Design review of a minibinder against a Microbacterium DUF4177 domain-containing protein

The binder covered an exposed edge and one face of a β-sheet in the DUF4177 domain-containing protein from Microbacterium. The edge offered backbone hydrogen bonds, while the face carried hydrophobic side chains and threonines, bordered by charged residues.

Target sequence: MANRTRFITIDTRQYTEAAGEIASNRARQQREEDLNAYGTQGYALLSTVTIPTHDGLRIVDTLARTDESY

Starting binder, 93 residues: DNNVDIELKDPKDQEIFEKLFPDKEYTKENVGKIAKIVFEEIQDEDAIIVLVWVATFIVIYQNPGLLEDVDKVLADPSLTTEQKIEALLKMAQ

Modelled complex:
Amino acid sequence: MANRTRFITIDTRQYTEAAGEIASNRARQQREEDLNAYGTQGYALLSTVTIPTHDGLRIVDTLARTDESY
Amino acid sequence: DNNVDIELKDPKDQEIFEKLFPDKEYTKENVGKIAKIVFEEIQDEDAIIVLVWVATFIVIYQNPGLLEDVDKVLADPSLTTEQKIEALLKMAQ
């Protein structure tokens, strides 16, 4: 009996500057939609972290689904 | 013998991942070798971030009980992204 694990990462970019506010809002909306869609496919959200970058940060969601082989 | 599939949803991140790991070998040794090349020669922020994800996946796959420790490393503001990768690789076997 062997398990297969699939990892998916959602990388959501957020910008510090005001000019990026609309893009940041749209990215968060897309993130929410993606999390819900993967949830319906059986993916579990394992971790959400933020990683600072030179122009803002990335919200990194790690999802996994473990399938049991016949 | 790798029962891990890794997919990065962002197409740019996936392209970088495939260039760094064309053989899909996620051993501690290979990830460490590739990380050294990225740190010393490429120094691309996106490539470094992809390495954070790969190192994270190795640790979680090998020992799911370390998830909390992995999260602490990733969230630690005193560590550079390169230091986070090194800490994660030390957790891996």
């Amino acid at each position: 009996m062997a398990n297969r694990t699939r990892f998916i990462t959602i990388d959501t970019r957020q910008y510090t500057e005001a000019a990026g506010e609309i893009a940041s809002n749209r990215a968060r909306q897309q993130r929410e939609e993606d999390l819900n869609a993967y949830g319906t496919q059986g993916y579990a959200l394992l971790s959400t972290v933020t990683i600072p970058t030179h122009d803002g940060l990335r919200i990194v969601d790690t999802l996994a689904r473990t399938d049991e082989s016949y | 013998d790798n029962n891990v599939d890794i997919e990065l949803k962002d197409p740019k991140d996936q392209e970088i991942f495939e260039k760094l790991f064309p053989d899909k070998e996620y051993t501690k040794e290979n990830v460490g070798k590739i990380a050294k090349i990225v740190f010393e020669e490429i120094q691309d922020e996106d490539a470094i971030i992809v390495l954070v994800w790969v190192a994270t996946f190795i640790v979680i796959y090998q020992n799911p009980g370390l998830l909390e420790d992995v999260d602490k490393v990733l969230a630690d503001p005193s560590l550079t992204t390169e230091q986070k990768i090194e800490a994660l690789l030390k957790m891996a076997q």

The binder's strand paired with target residues T5 to T9, and its third and fourth helices lay across the sheet. All structures and effects on binding described here are a prediction model's presumably reasonable guesses, and none was measured. Each step mutated the parent, meaning the best design up to that point.

The first step, K9E/V52F, was disfavored by the calculation. Binder K9, just past the strand, had hydrogen-bonded to the backbone of target T9, rested against Y38 and formed a salt bridge with D34. Binder V52, in the third helix, had only grazed target I51. The variant could not be placed reliably. Repulsion between glutamate and target D34 was a plausible cause, but so was crowding by phenylalanine.

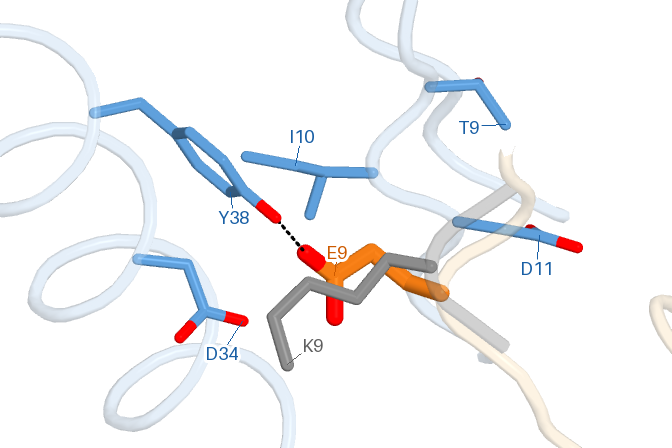
K9E near target T9, D34 and Y38, with the old side chain gray, the new one orange and target residues blue. Dashes in these pictures mark polar contacts in a single prediction; the description keeps to bonds found in a majority of the models.

I49N, in the third helix, left the prediction about where it was. Isoleucine had leaned on target R58, whereas asparagine found no lasting partner. The backbone bonds to target T9 disappeared while packing appeared at target T5, I8 and V49, perhaps in compensation. The parent was kept.

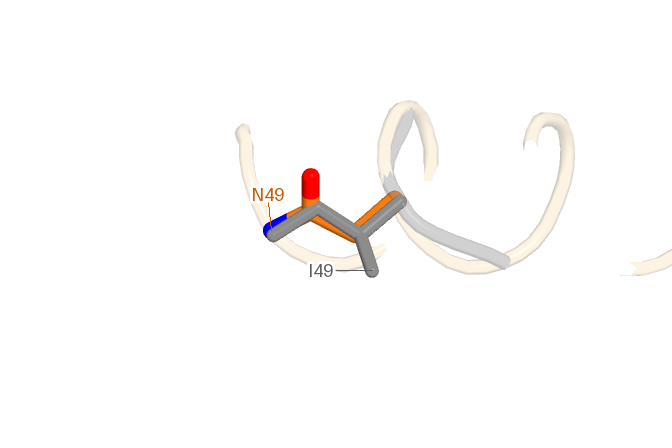
I49N, with the old binder laid onto the new pose.

The calculation was also indifferent to L67W/D71Q in the fourth helix, and the pair was dropped. Tryptophan covered target L46 as leucine had. Glutamine traded aspartate's hydrogen bond with target S47 for one to the L46 backbone, while still touching S47. Elsewhere, binder T81 reached target I51, and binder F57 left target T62.

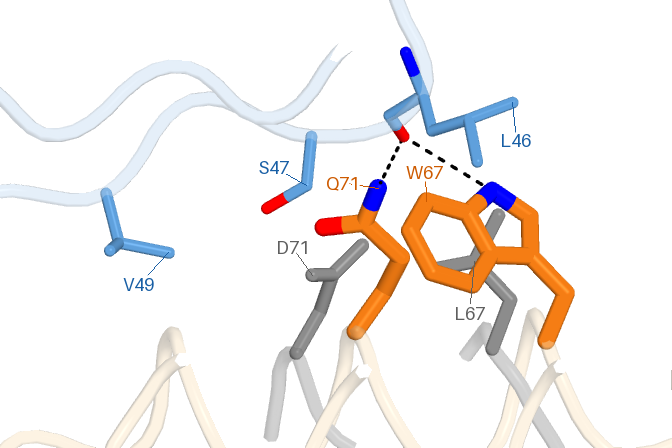
L67W/D71Q beside target L46, S47 and V49.

With N3H, the binder was about as likely to bind as before, by the model, so the parent stood. This loop position kept its backbone bond to target T5, added another to target N3 and touched R4. The extra contacts at the end of the pairing brought no evident benefit.

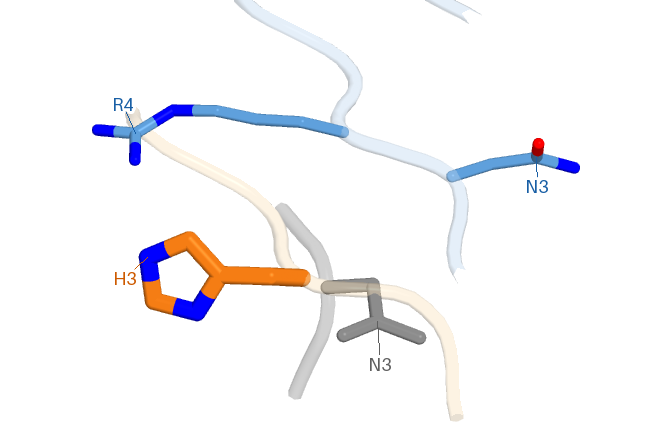
Binder mutation N3H beside target N3 and R4.

D13W/W53N made the design less likely to bind, by the model. Binder D13, in the first helix, had formed a salt bridge with target R58, though close to the like charge of D11. Binder W53, in the third helix, had covered target T9, D11 and V60. The variant had no dependable pose, and the effects of the two mutations could not be separated.

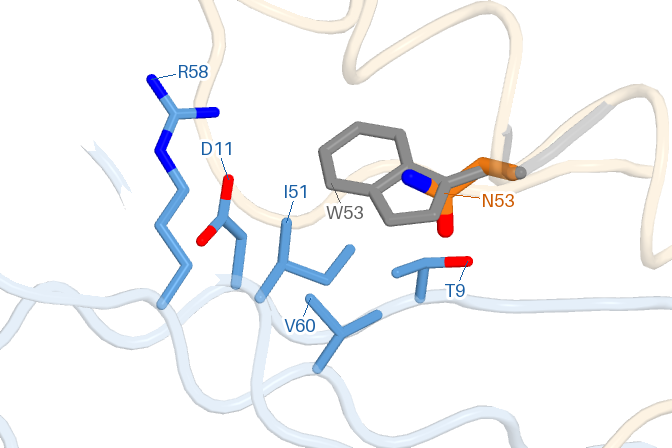
W53N, with the variant laid onto the earlier design's pose, near target T9, D11, R58 and V60.

I60L was neither favored nor disfavored and was not carried forward. Both isomers sat against target F7 from the third helix, suggesting that this contact tolerated a change in branching.

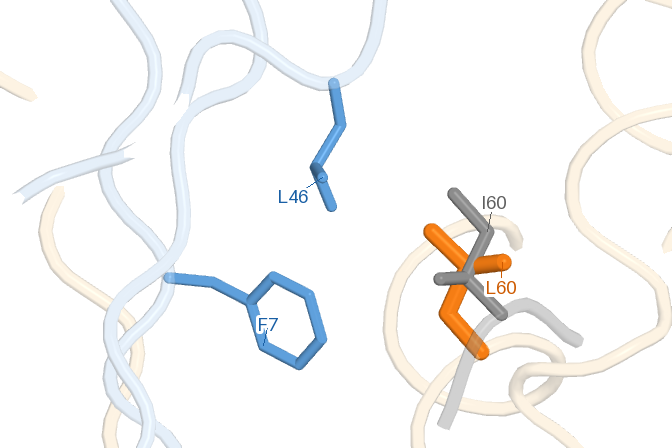
I60L beside target F7 and L46.

The calculation favored D71R, which became the parent. Arginine hydrogen-bonded to the backbone of target L46, replacing aspartate's bond to S47. Binder V52 and T81 settled against target I51, while binder W53 lost contact with target D11 and binder D10 came near that like charge. Glutamine had reached the same backbone without benefit when paired with L67W, so the bond alone may not explain the gain. Arginine's charge or length could have mattered.

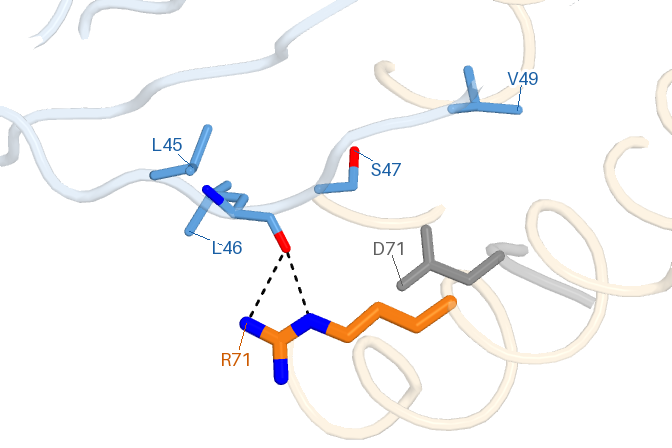
D71R near target L45, L46, S47 and V49.

E45T left the binder far less likely to bind, by the model. From the third helix, glutamate had touched target T53 and hydrogen-bonded to both the side chain and the backbone of H54. With threonine, no convincing complex emerged. The shorter side chain probably could not reach this target loop, which implied that binder E45 was an important anchor.

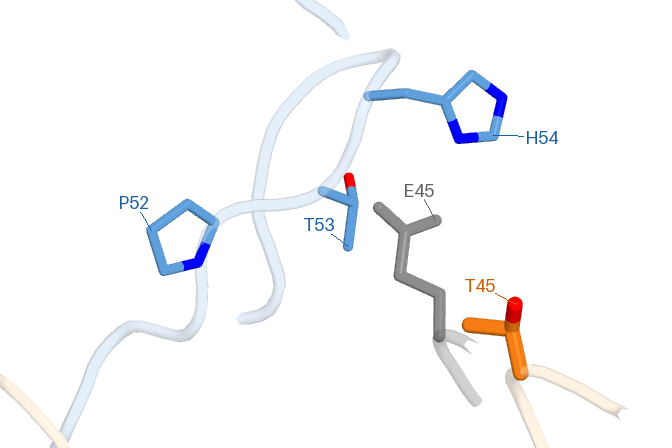
E45T beside target P52, T53 and H54.

D5E, in the binder's strand, made no appreciable difference to the calculation and was set aside. The backbone bonds to target T5 and F7 persisted, and the packing against R6 was joined by a salt bridge. Binder K9 also regained its bridge to target D34. Exposed charge pairs often add little because water competes for them, which may have applied here.

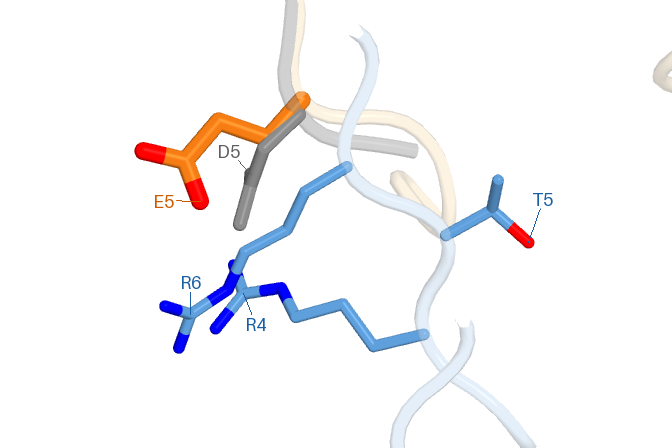
D5E alongside target R4, T5 and R6.

The next step, D10S/L74F, was disfavored by the calculation. Binder D10, in the loop after the strand, had bridged to target R13 despite lying near D11, and serine made no stable contact. In the fourth helix, phenylalanine kept leucine's contact with target V49 and added I51, but binder I60 came away from target F7. Either the lost bridge or the shifted packing could have been responsible.

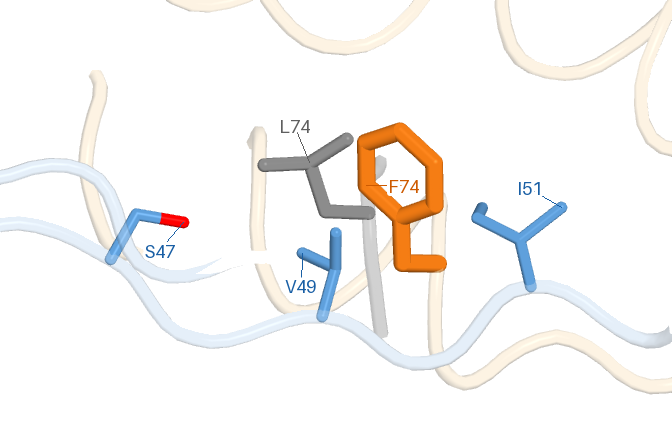
L74F near target S47, V49 and I51.

The calculation strongly disfavored V4N/I60W. Binder V4 and I60 had both pressed against target F7, with I60 also reaching target L46, and the variant had no trustworthy pose. A polar residue on one side of this hydrophobic cluster and a bulky ring on the other presumably disrupted it, though neither was tried alone.

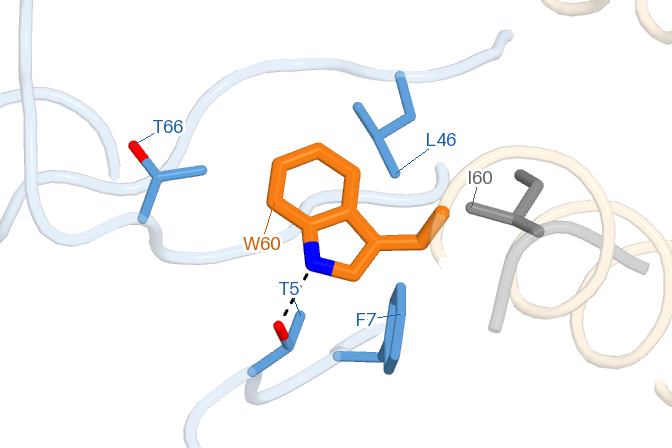
I60W among target T5, F7, L46 and T66.

D1S/W53S made the design far more likely to bind, by the model, and both mutations were carried forward. Binder position 1 had no lasting contact before or after. Serine at 53 still touched target T9 and now hydrogen-bonded to it. Binder I49 reached target V60, binder T56 reached target T62, and binder K9 bridged to target D34, although the D13 bridge and V52 packing on the binder were lost. Removing tryptophan may have let the helix seat more closely, but W53S was not isolated.

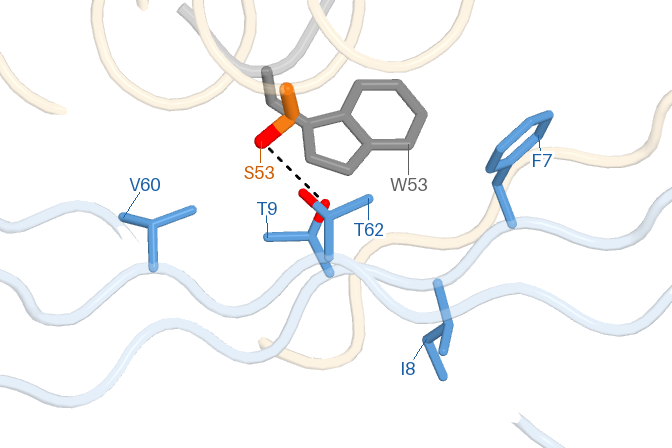
W53S near target F7, T9, V60 and T62.

F57I, one helical turn along, was favored by the calculation and joined the parent. Isoleucine kept the contact with target F7 and gave up T62. Binder D13 recovered its bridge to target R58 and binder V52 returned to target I51, while binder S53 lost its hydrogen bond to target T9. A smaller side chain again seemed to help the helix fit, and the serine's bond appeared dispensable.

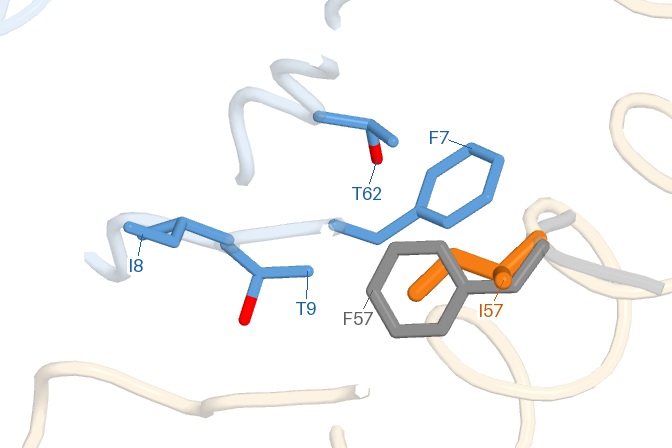
F57I beside target F7, I8, T9 and T62.

By the model, D10T/I49L was less likely to bind than the parent. Threonine merely brushed target D11, removing a repulsion but also the salt bridge to R13. Leucine kept target R58 and V60 but exchanged the hydrophobic I51 for the charged D11. Both steps that removed binder D10 thus fared worse, although each included another possible cause.

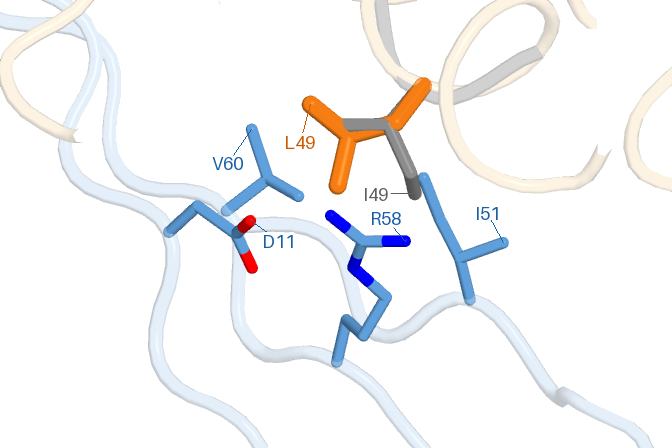
I49L among target D11, I51, R58 and V60.

K12W, in the first helix, was neutral in the calculation and was not retained. Lysine had made no persistent contact, and tryptophan only skimmed target R13, so the position seemed peripheral.

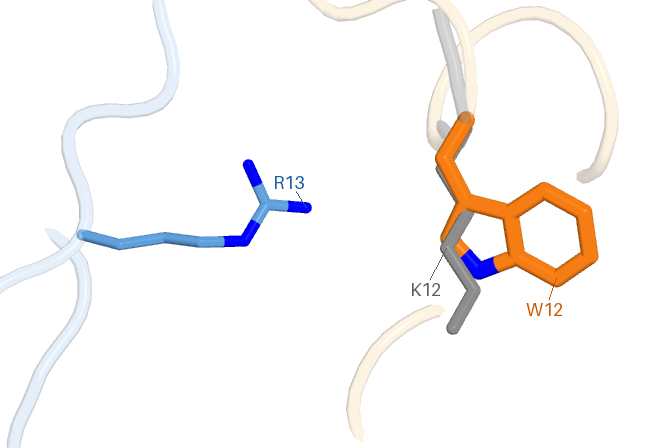
K12W near target R13.

E7H likewise left the modelled chance of binding about the same, and the parent stayed. Histidine lost the packing against target I8 but preserved the backbone bonds to F7 and T9. This strand position apparently contributed mainly through its backbone.

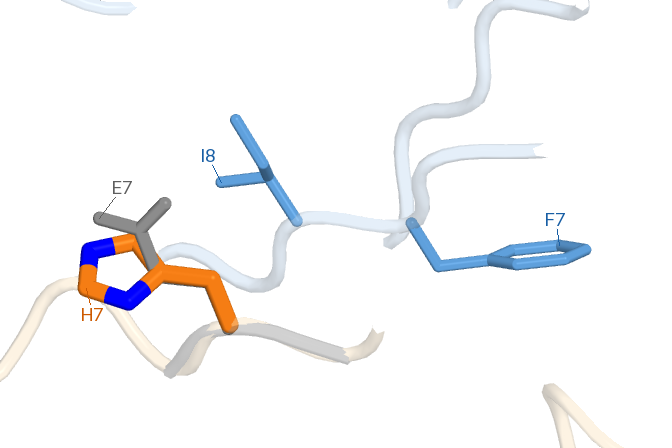
E7H alongside target F7 and I8.

The calculation disfavored D5T/S53L. Threonine maintained the strand pairing but lost aspartate's salt bridge to target R4 and its packing against R6. Leucine pressed on target T9 and V60, which serine had only grazed in this parent. Despite some new contacts elsewhere, binder I49 lost target V60 and binder E45 stopped packing against target H54. Renewed bulk may have lifted the helix, though the strand mutation could also explain the result.

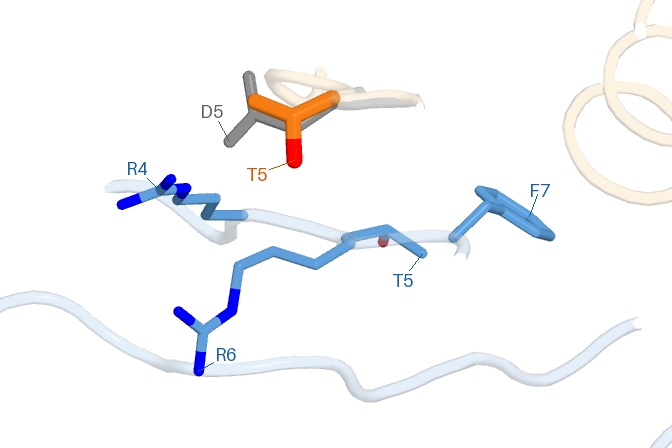
D5T alongside target R4, T5, R6 and F7.

The best design overall carried D1S/W53S/F57I/D71R and was far more likely to bind than the starting binder, by the model, with a confidently predicted interface.

Final sequence: SNNVDIELKDPKDQEIFEKLFPDKEYTKENVGKIAKIVFEEIQDEDAIIVLVSVATIIVIYQNPGLLEDVRKVLADPSLTTEQKIEALLKMAQ

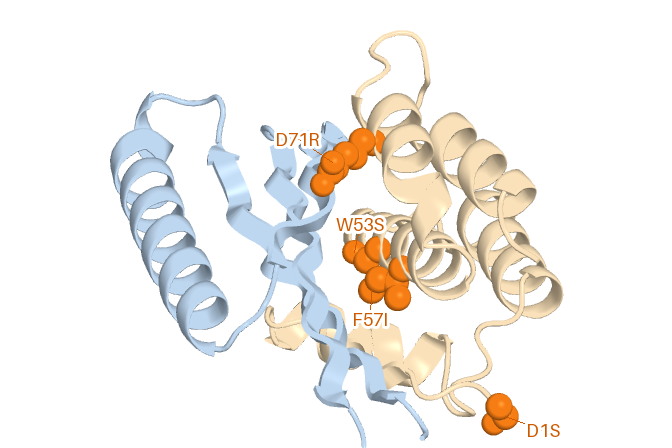
The final complex, with the target pale blue, the binder pale orange and the side chains that differ from the start as orange spheres.

The predictions favored a binder that paired its backbone with target T5, F7 and T9 through positions 3, 5, 7 and 9, with some freedom of side chain at the first three. They favored hydrophobic residues around target F7, here binder V4, I57, I60 and Y61, with isoleucine preferred to phenylalanine at 57. Binder I49, V52, T56, L67, L74 and T81 covered the rest of the sheet face. Position 53 appeared to suit a very small residue such as serine.

At the rim, the predictions favored glutamate at binder 45 for target H54 and arginine at binder 71 for the target L46 backbone. Less certainly, they supported keeping binder D5, K9, D10 and D13 opposite target R4, D34, R13 and R58, respectively. The clearest change to avoid was shortening binder E45 to threonine. On the evidence of paired mutations, a polar residue at binder 4 and added bulk at 52, 53, 60 or 74 were also suspect.